The target is a four helix bundle protein.

Target sequence: MRDFRKYDVWALSHQLALEVYKITSEFPSSEKFQLTSQMQRAAYSIPSNIAEGCGRDSDKDFNRFLHIALGSAHELEYFFILAKDLSFINVQKQKEL

Starting binder sequence: MDERLERLVERSREVTREIYRSLLRAYRNQGDPEIYREFLEFVRENAPGMSEEEIEVVDEALR

Computed backbone of the complex, before any changes:
């Protein structure tokens, strides 16, 4: 069995998930049950699936969970692009003078 | 804040590259050279931002 804490892939994905929670707190409240929740789920799924794979004894199971984590990473990247193109953060901030 | 999202996109790509590297190492260690070679070719075509040097460090079977 693998100690997931020793792996750069886990550490990087964990930090990414923390930053996703920070930035989605700035999204419009109308997105709370839609984009915000989907981004947060995709984000924590990456390190969660890496950790699950590290707890498995077989190489096949480890690879399977890394592929699941890979899918979540691609999904999250799309959500970042979508949030940027929708200008969720900039629109909320520009009301201040 | 646009810069924060741009950084997160790049951070997401870094995580994706590291997952690809972890899978490459895992397939290499499992000792099935055909599966490893097939996955390496997939990575070369589908993992933008990985240098050939990064790929070659984990790949010994193709060359």
């Amino acid at each position: 069995m693998r100690d997931f804490r020793k792996y750069d892939v886990w550490a990087l994905s964990h930090q990414l998930a923390l930053e996703v929670y920070k930035i989605t707190s700035e999204f419009p409240s109308s997105e709370k049950f839609q984009l915000t929740s989907q981004m947060q789920r995709a984000a924590y799924s990456i390190p969660s699936n890496i950790a699950e794979g590290c707890g498995r004894d077989s190489d096949k199971d480890f690879n399977r969970f890394l592929h699941i984590a890979l899918g979540s990473a691609h999904e999250l990247e799309y959500f970042f692009i979508l949030a940027k193109d929708l200008s969720f953060i900039n629109v909320q901030k520009q009301k201040e003078l | 804040m646009d810069e924060r999202l741009e950084r997160l996109v790049e951070r997401s790509r870094e995580v994706t590259r590291e997952i690809y590297r972890s899978l490459l190492r895992a397939y290499r260690n499992q000792g099935d050279p055909e599966i490893y070679r097939e996955f390496l070719e997939f990575v070369r075509e589908n993992a933008p931002g990985m240098s050939e040097e990064e790929i070659e460090v984990v790949d010994e079977a193709l060359r």

All structures and outcomes here are model predictions, untested by experiment.

## Round 1: V9E and L23R

Q: In the binder's first helix, V9 rests against target F80, and L23 against target N63, L66 and H67. What happens when V9E and L23R make both charged?

A: The pair is predicted to be tolerated, with no real gain, so the starting design remains the parent sequence. Both positions keep their neighbours, adding a salt bridge to target K84 and a hydrogen bond to target N63. Hydrogen bonds lost from binder Y20, Y27 and Q30 may offset this.

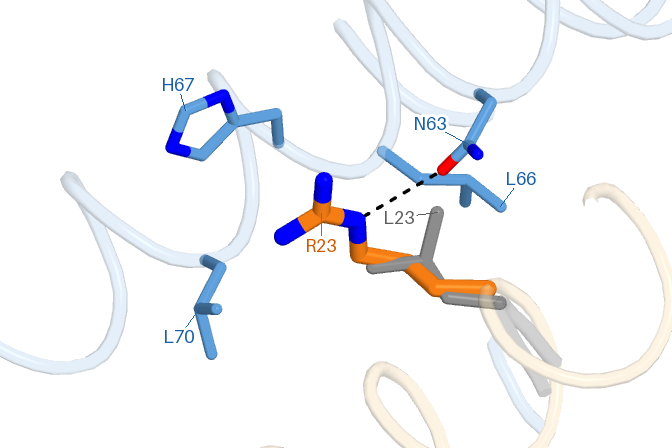
L23R beside target N63, L66, H67 and L70, with the old side chain gray, the new one orange and target residues blue. Here and below, any dashes link polar atoms that lie close in one sampled model; only those that persist from model to model count as bonds in the text.

## Round 2: L8Y and A26G

Q: Binder L8 touches target E19, I23 and F80, while A26, farther along the helix, meets target F62. How do L8Y and A26G fare?

A: They are predicted to boost binding, and both enter the parent sequence. The tyrosine keeps leucine's contacts, reaches target L16 and hydrogen bonds to target E19. The glycine gives up F62 for a backbone hydrogen bond to target N63. Either edit could account for the gain.

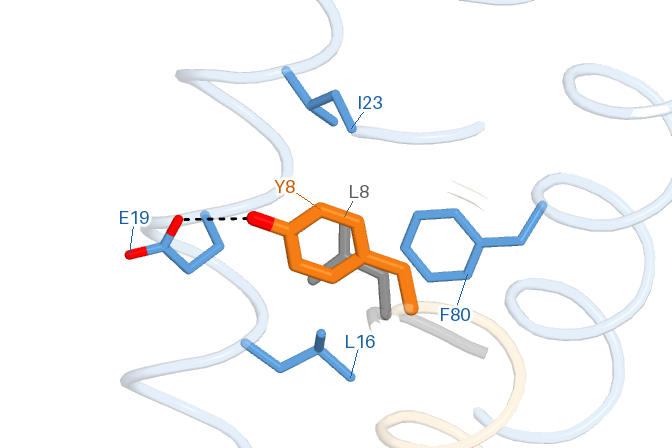
L8Y among target L16, E19, I23 and F80.

## Round 3: Y8L and V9R

Q: Binder Y8 hydrogen bonds to target E19, and binder V9 lies against target F80 and I81. What follows from Y8L with V9R?

A: The variant is less likely to bind, by the model, and is dropped. Leucine keeps nonpolar contacts but cannot form the hydrogen bond. Arginine pairs with target E77, yet leaves I81 and approaches target K84, whose positive charge may repel it.

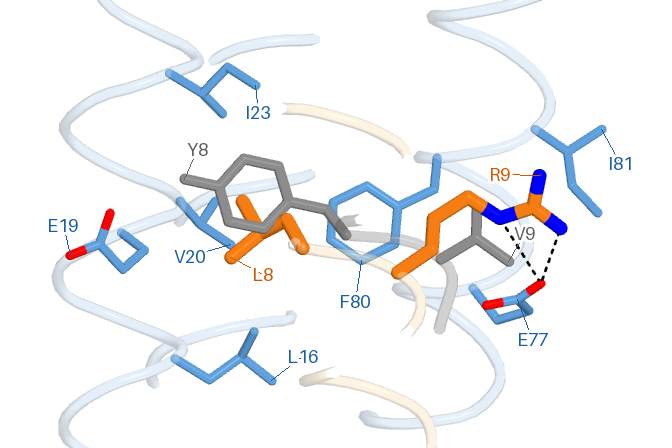
Y8L and V9R with target E19, I23, E77, F80 and I81.

## Round 4: R4Q and E18D

Q: Binder R4 forms a salt bridge with target E26, and binder E18 leans on target V9 and L12. What do R4Q and E18D do?

A: They are predicted to be severely damaging, and the parent sequence stands. The neutral glutamine finds no lasting partner, and the shorter aspartate retains only target V9. Lost charge pairing and lost reach may both contribute.

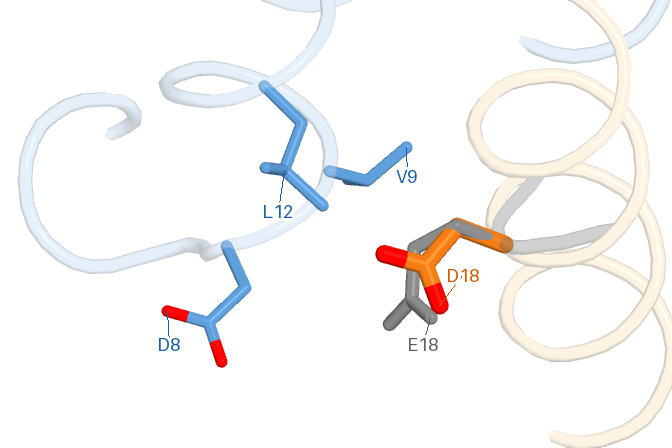
E18D near target D8, V9 and L12.

## Round 5: L5V, V9R and S22Y

Q: Binder L5 nestles among target I23, F80, A83, K84 and I89. Binder V9 meets target F80 and I81, and binder S22 grazes target V9, F62 and L66. What comes of L5V, V9R and S22Y?

A: The trio is predicted to diminish binding sharply and is discarded. Tyrosine reaches target Y7 and V9, but the smaller valine loses target I23 and A83, and arginine again sits near target K84. Looser packing plus repulsion is a plausible cause.

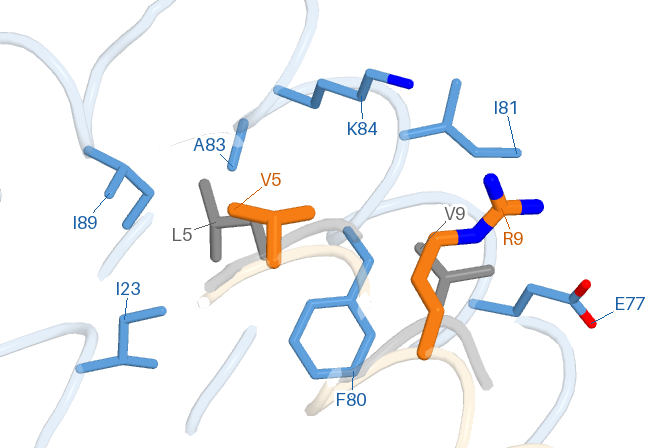
L5V and V9R against target I23, E77, F80, K84 and I89.

## Round 6: V9M and S12Q

Q: Binder V9 contacts target F80 and I81, and S12, a helical turn away, contacts target E77 and F80. How do the longer side chains of V9M and S12Q fare?

A: Together they are predicted to be damaging, and neither is kept. Glutamine adds target L16 and L76 and a hydrogen bond to the backbone of target A73. However, methionine loses I81 and binder L5 loses target I23 and A83, suggesting that the added bulk disturbs the nearby fit.

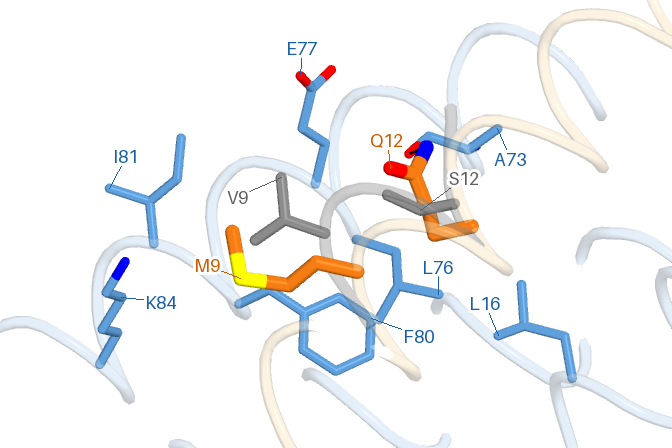
S12Q and V9M with target L16, A73, L76, F80 and I81.

## Round 7: R13Y and G26N

Q: Binder R13 makes a salt bridge with target E77, and the backbone of binder G26 bonds to target N63. What is the effect of R13Y and G26N?

A: By the model, binding becomes far less likely, so the parent sequence stays. Asparagine still hydrogen bonds to N63 and adds target F62. Tyrosine touches E77 but cannot pair with its charge, a likely cost, though the edits are not separated.

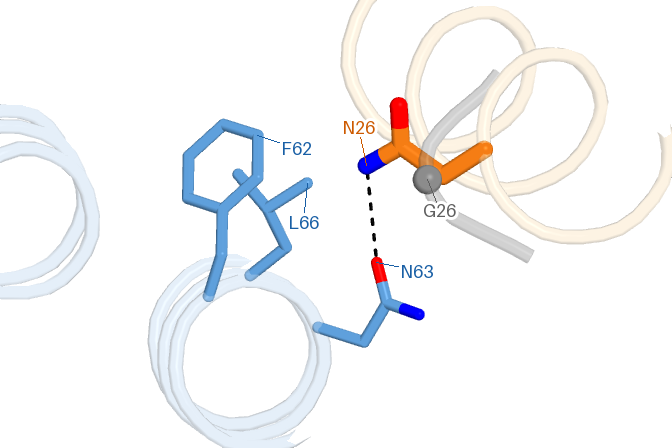
G26N beside target F62, N63 and L66.

## Round 8: L5A and L23Q

Q: Binder L5 sits in the patch around target F80 and I89, and binder L23 covers target N63, L66 and H67. What happens with L5A and L23Q?

A: This pair is predicted to diminish binding greatly and is set aside. Alanine loses target I23, F80 and A83, though its backbone bonds to target N90. Glutamine holds only L66. The leucines' nonpolar bulk is probably what is missed.

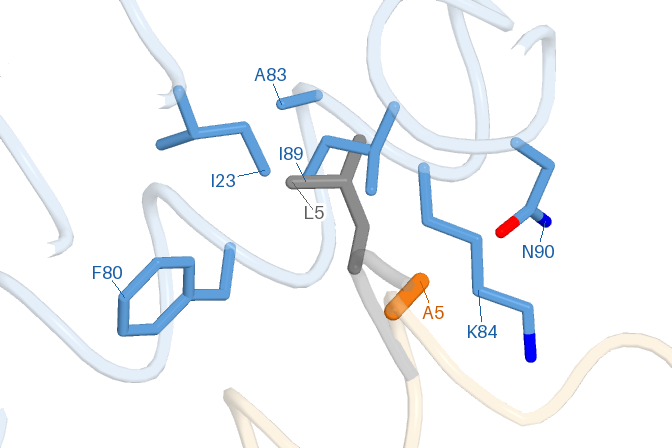
L5A among target I23, F80, A83, K84, I89 and N90.

## Round 9: S12I, G26A and Q30M

Q: Binder S12 touches target E77 and F80. Binder G26 and Q30 hydrogen bond to target N63, with Q30 also meeting target K60. How do S12I, G26A and Q30M compare?

A: They are predicted to be tolerated, without earning a place in the parent sequence. Isoleucine adds target L16 and L76, alanine meets target F62, and methionine meets target D59. The new packing may roughly balance the lost bonds to N63.

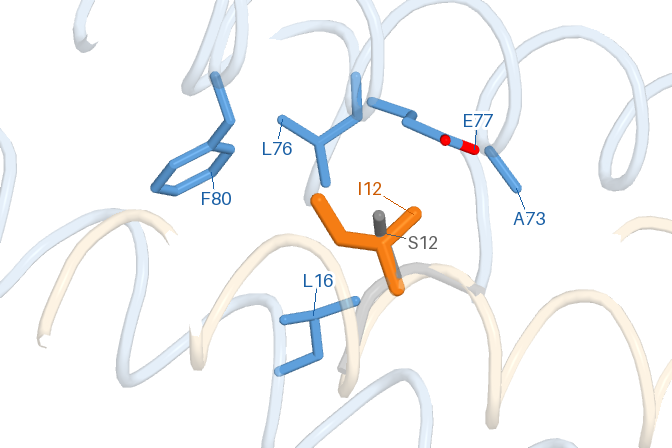
S12I facing target L16, A73, L76, E77 and F80.

## Round 10: V9I, S12T and F39M

Q: Binder V9 meets target F80 and I81, binder S12 meets target E77 and F80, and F39, in the binder's second helix, meets target H67. What do V9I, S12T and F39M bring?

A: The combination is predicted to be advantageous and becomes the parent sequence. Isoleucine keeps valine's partners, threonine trades F80 for target L16 and L76, and methionine only brushes H67. Binder Y20 also regains its hydrogen bond to target H74. Slightly larger branched side chains may fit more snugly, but no edit can be credited alone.

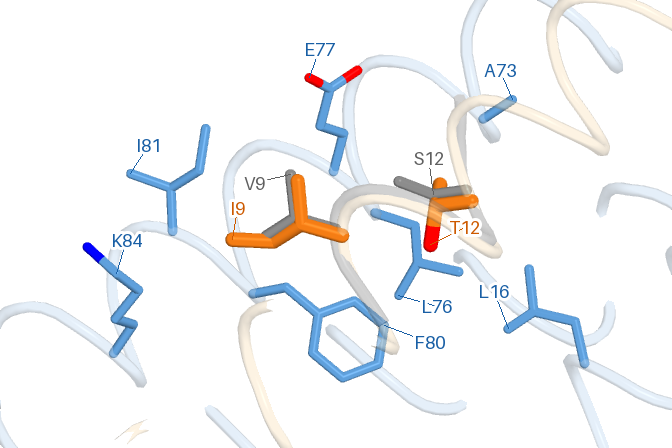
S12T and V9I with target L16, L76, E77, F80 and I81.

## Round 11: S22N, R28K and P48S

Q: Binder S22 now touches target L66, while the binder's R28, in the first helix, and P48, in a loop, have no lasting target partner. What results from S22N, R28K and P48S?

A: The variant is much less likely to bind, by the model, and is dropped. Asparagine only skims the target, the other new residues stay unengaged, and binder Q30 loses its bond to target N63. These modest shifts do not readily explain so large a fall.

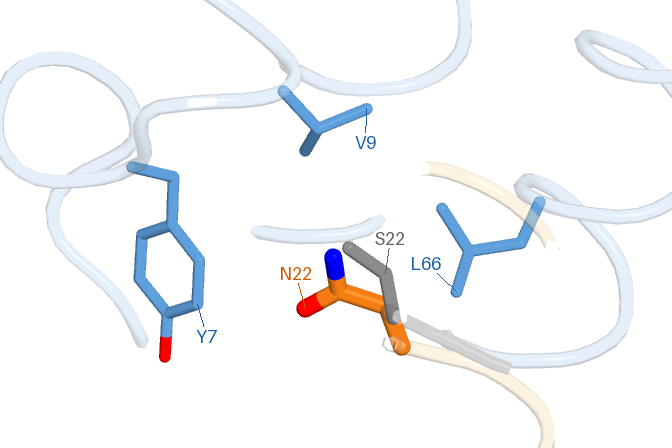
S22N near target Y7, V9 and L66.

## Round 12: S22N and V57S

Q: Binder S22 lies against target L66, and V57, in the binder's third helix, makes no regular target contact. What if S22N comes with V57S?

A: The pair is predicted to be about neutral, leaving the parent sequence unchanged. Asparagine settles against target V9, and serine stays off the interface. S22N thus appears acceptable in some settings, hinting that its companions matter in round 11.

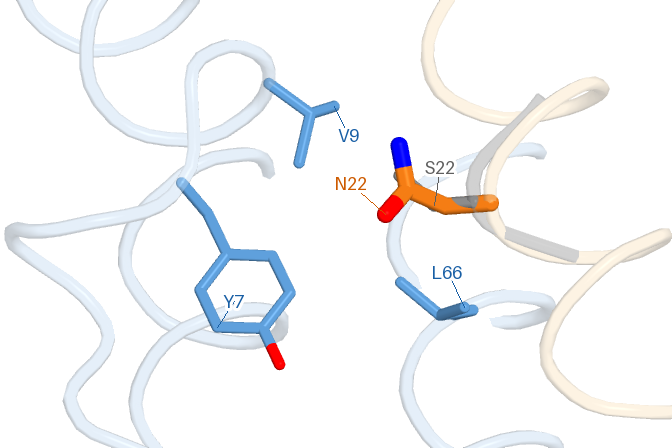
S22N alongside target Y7, V9 and L66.

## Round 13: I9V and T16S

Q: Binder I9 rests on target F80 and I81, and binder T16 lightly brushes target L70, A73 and H74. What happens when I9V and T16S each remove a methyl group?

A: The trimming is predicted to be highly damaging and is not adopted. Both positions keep their neighbours, so their contacts offer little explanation. Binder S22 loses target L66 and binder G26 its bond to target N63, perhaps reflecting a shift in how the helix sits.

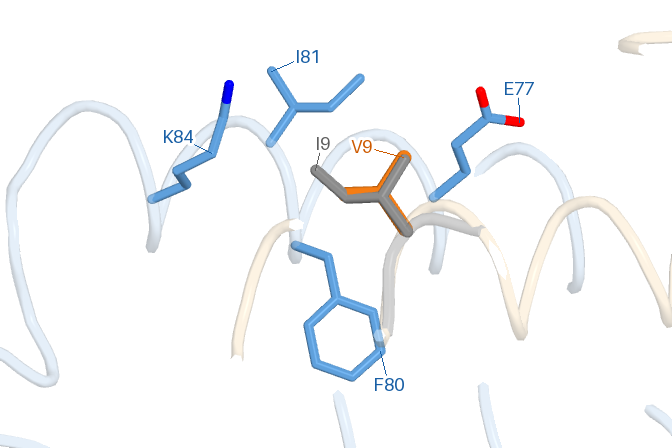
I9V beside target E77, F80, I81 and K84.

## Round 14: Y8L, I9R and T12R

Q: Binder Y8 and I9 flank target F80, and binder T12 touches target L16, L76 and E77. How do Y8L, I9R and T12R fare?

A: They are predicted to diminish binding, so the parent sequence holds. Leucine keeps tyrosine's neighbours, and both arginines form salt bridges with E77. Yet binder R9 leaves target I81 and nears target K84, which loses its salt bridge to binder E6. Those costs may outweigh the new pairings.

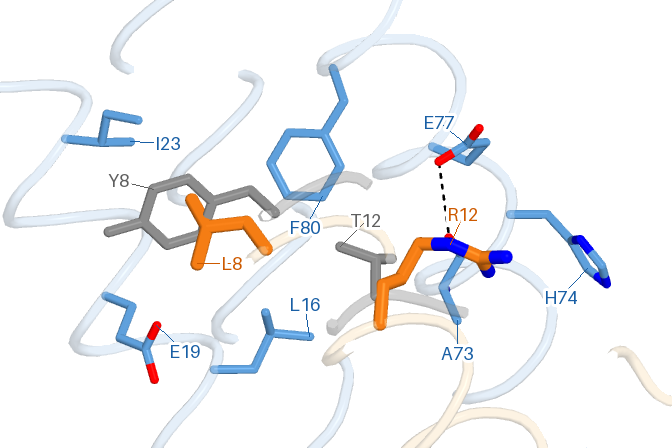
T12R and Y8L with target L16, E19, I23, E77 and F80.

## Round 15: S22N and A47P

Q: Binder S22 contacts target L66, while A47 lies in a binder loop off the interface. What do S22N and A47P do?

A: By the model, this design is far less likely to bind, and it is discarded. Asparagine makes only glancing contacts, and binder G26 and Q30 lose their bonds to target N63. Given round 12, the rigid proline may be altering the binder's fold.

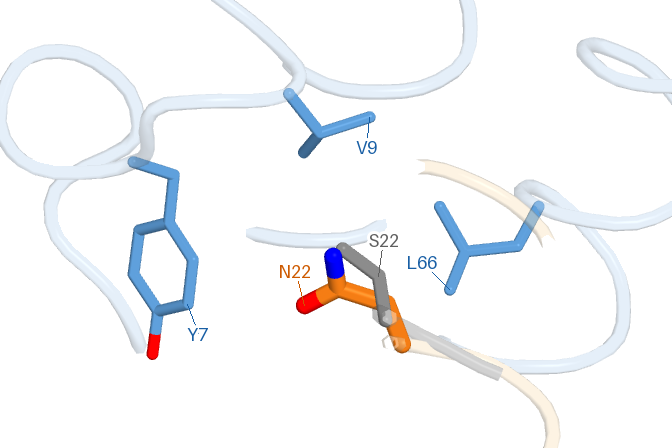
S22N next to target Y7, V9 and L66.

## Round 16: E6R and Y20R

Q: Binder E6 forms a salt bridge with target K84. Binder Y20 lies on target L70 and hydrogen bonds to target H74. What follows from E6R and Y20R?

A: The edits are predicted to be strongly damaging, and neither is retained. Binder R6 has no stable partner, and R20 scarcely reaches L70 and H74. Reversing the charge opposite a lysine and removing the aromatic ring could each contribute.

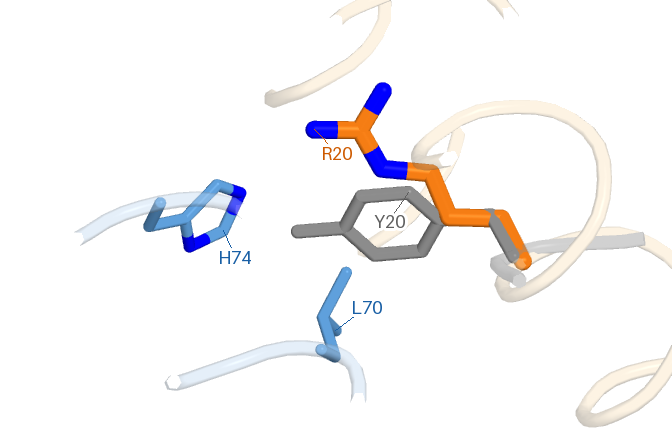
Y20R near target L70 and H74.

## Round 17: L23E and P48S

Q: Binder L23 presses against target L66 and H67, while the binder's loop residue P48 is unengaged. What is the outcome of L23E with P48S?

A: They are predicted to diminish binding steeply, and the parent sequence stays. Glutamate keeps leucine's neighbours and hydrogen bonds to H67, but binder Y20 and G26 lose their hydrogen bonds, and binder E53 nears the like charge of target E77. Partly burying a charge or loosening the loop may be responsible.

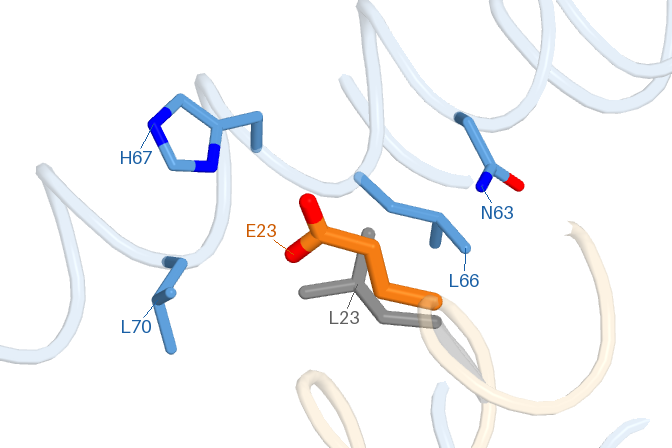
L23E among target N63, L66, H67 and L70.

## Round 18: T16K, Y27Q and Q30N

Q: Binder T16 grazes target L70, A73 and H74. Binder Y27 lies across target N63 and H67, bonding to the latter, and binder Q30 bonds to N63. How do T16K, Y27Q and Q30N fare?

A: Binding is much less likely, by the model, so the edits are dropped. Lysine gains firmer packing, a hydrogen bond to H74 and a salt bridge to target E77. The smaller residues at 27 and 30 largely let go, which may cost more than lysine supplies.

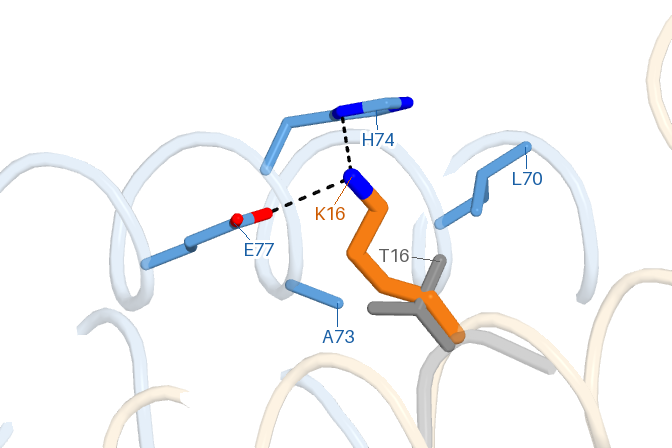
T16K with target L70, A73, H74 and E77.

## What the target wants

The best design comes from round 10 and carries L8Y, V9I, S12T, A26G and F39M. By the model, it is far more likely to bind than the start, and its interface is predicted with confidence.

Final binder sequence: MDERLERYIERTREVTREIYRSLLRGYRNQGDPEIYREMLEFVRENAPGMSEEEIEVVDEALR

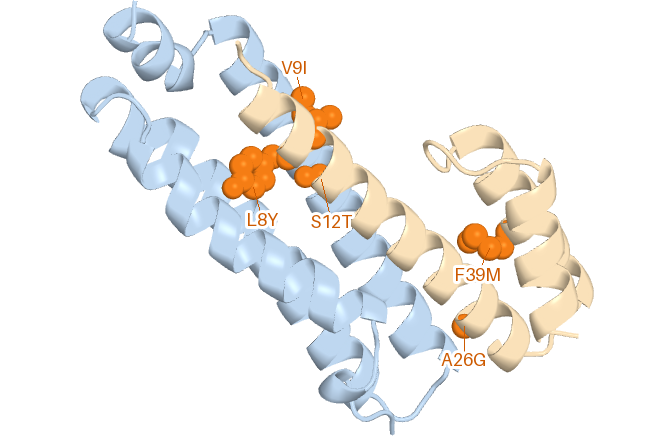
The final complex, with the target pale blue, the binder pale orange and side chains that differ from the start as orange spheres.

The predictions favor an interface carried by the binder's first helix, though grouped edits make each preference an inference. Around target F80 and L16, they favor leucine at binder position 5, tyrosine at 8, isoleucine at 9 and a compact branched residue such as threonine at 12. Binder V15, I19 and L23 continue the nonpolar strip, while Y20 and Y27 offer rings and hydrogen bonds to target H74 and H67. Binder G26 and Q30 bond to target N63.

Complementary charges line this strip: binder R4, R11 and R13 pair with target E26, E19 and E77, and binder E6 with target K84.

The predictions disfavor designs that remove the charge pairing at binder positions 4, 6 or 13, shrink L5, place arginine at 9, or replace Y20 or Y27. Loop edits at 47 and 48 also warrant caution. Here, an added salt bridge or hydrogen bond seldom makes up for disturbing the existing fit.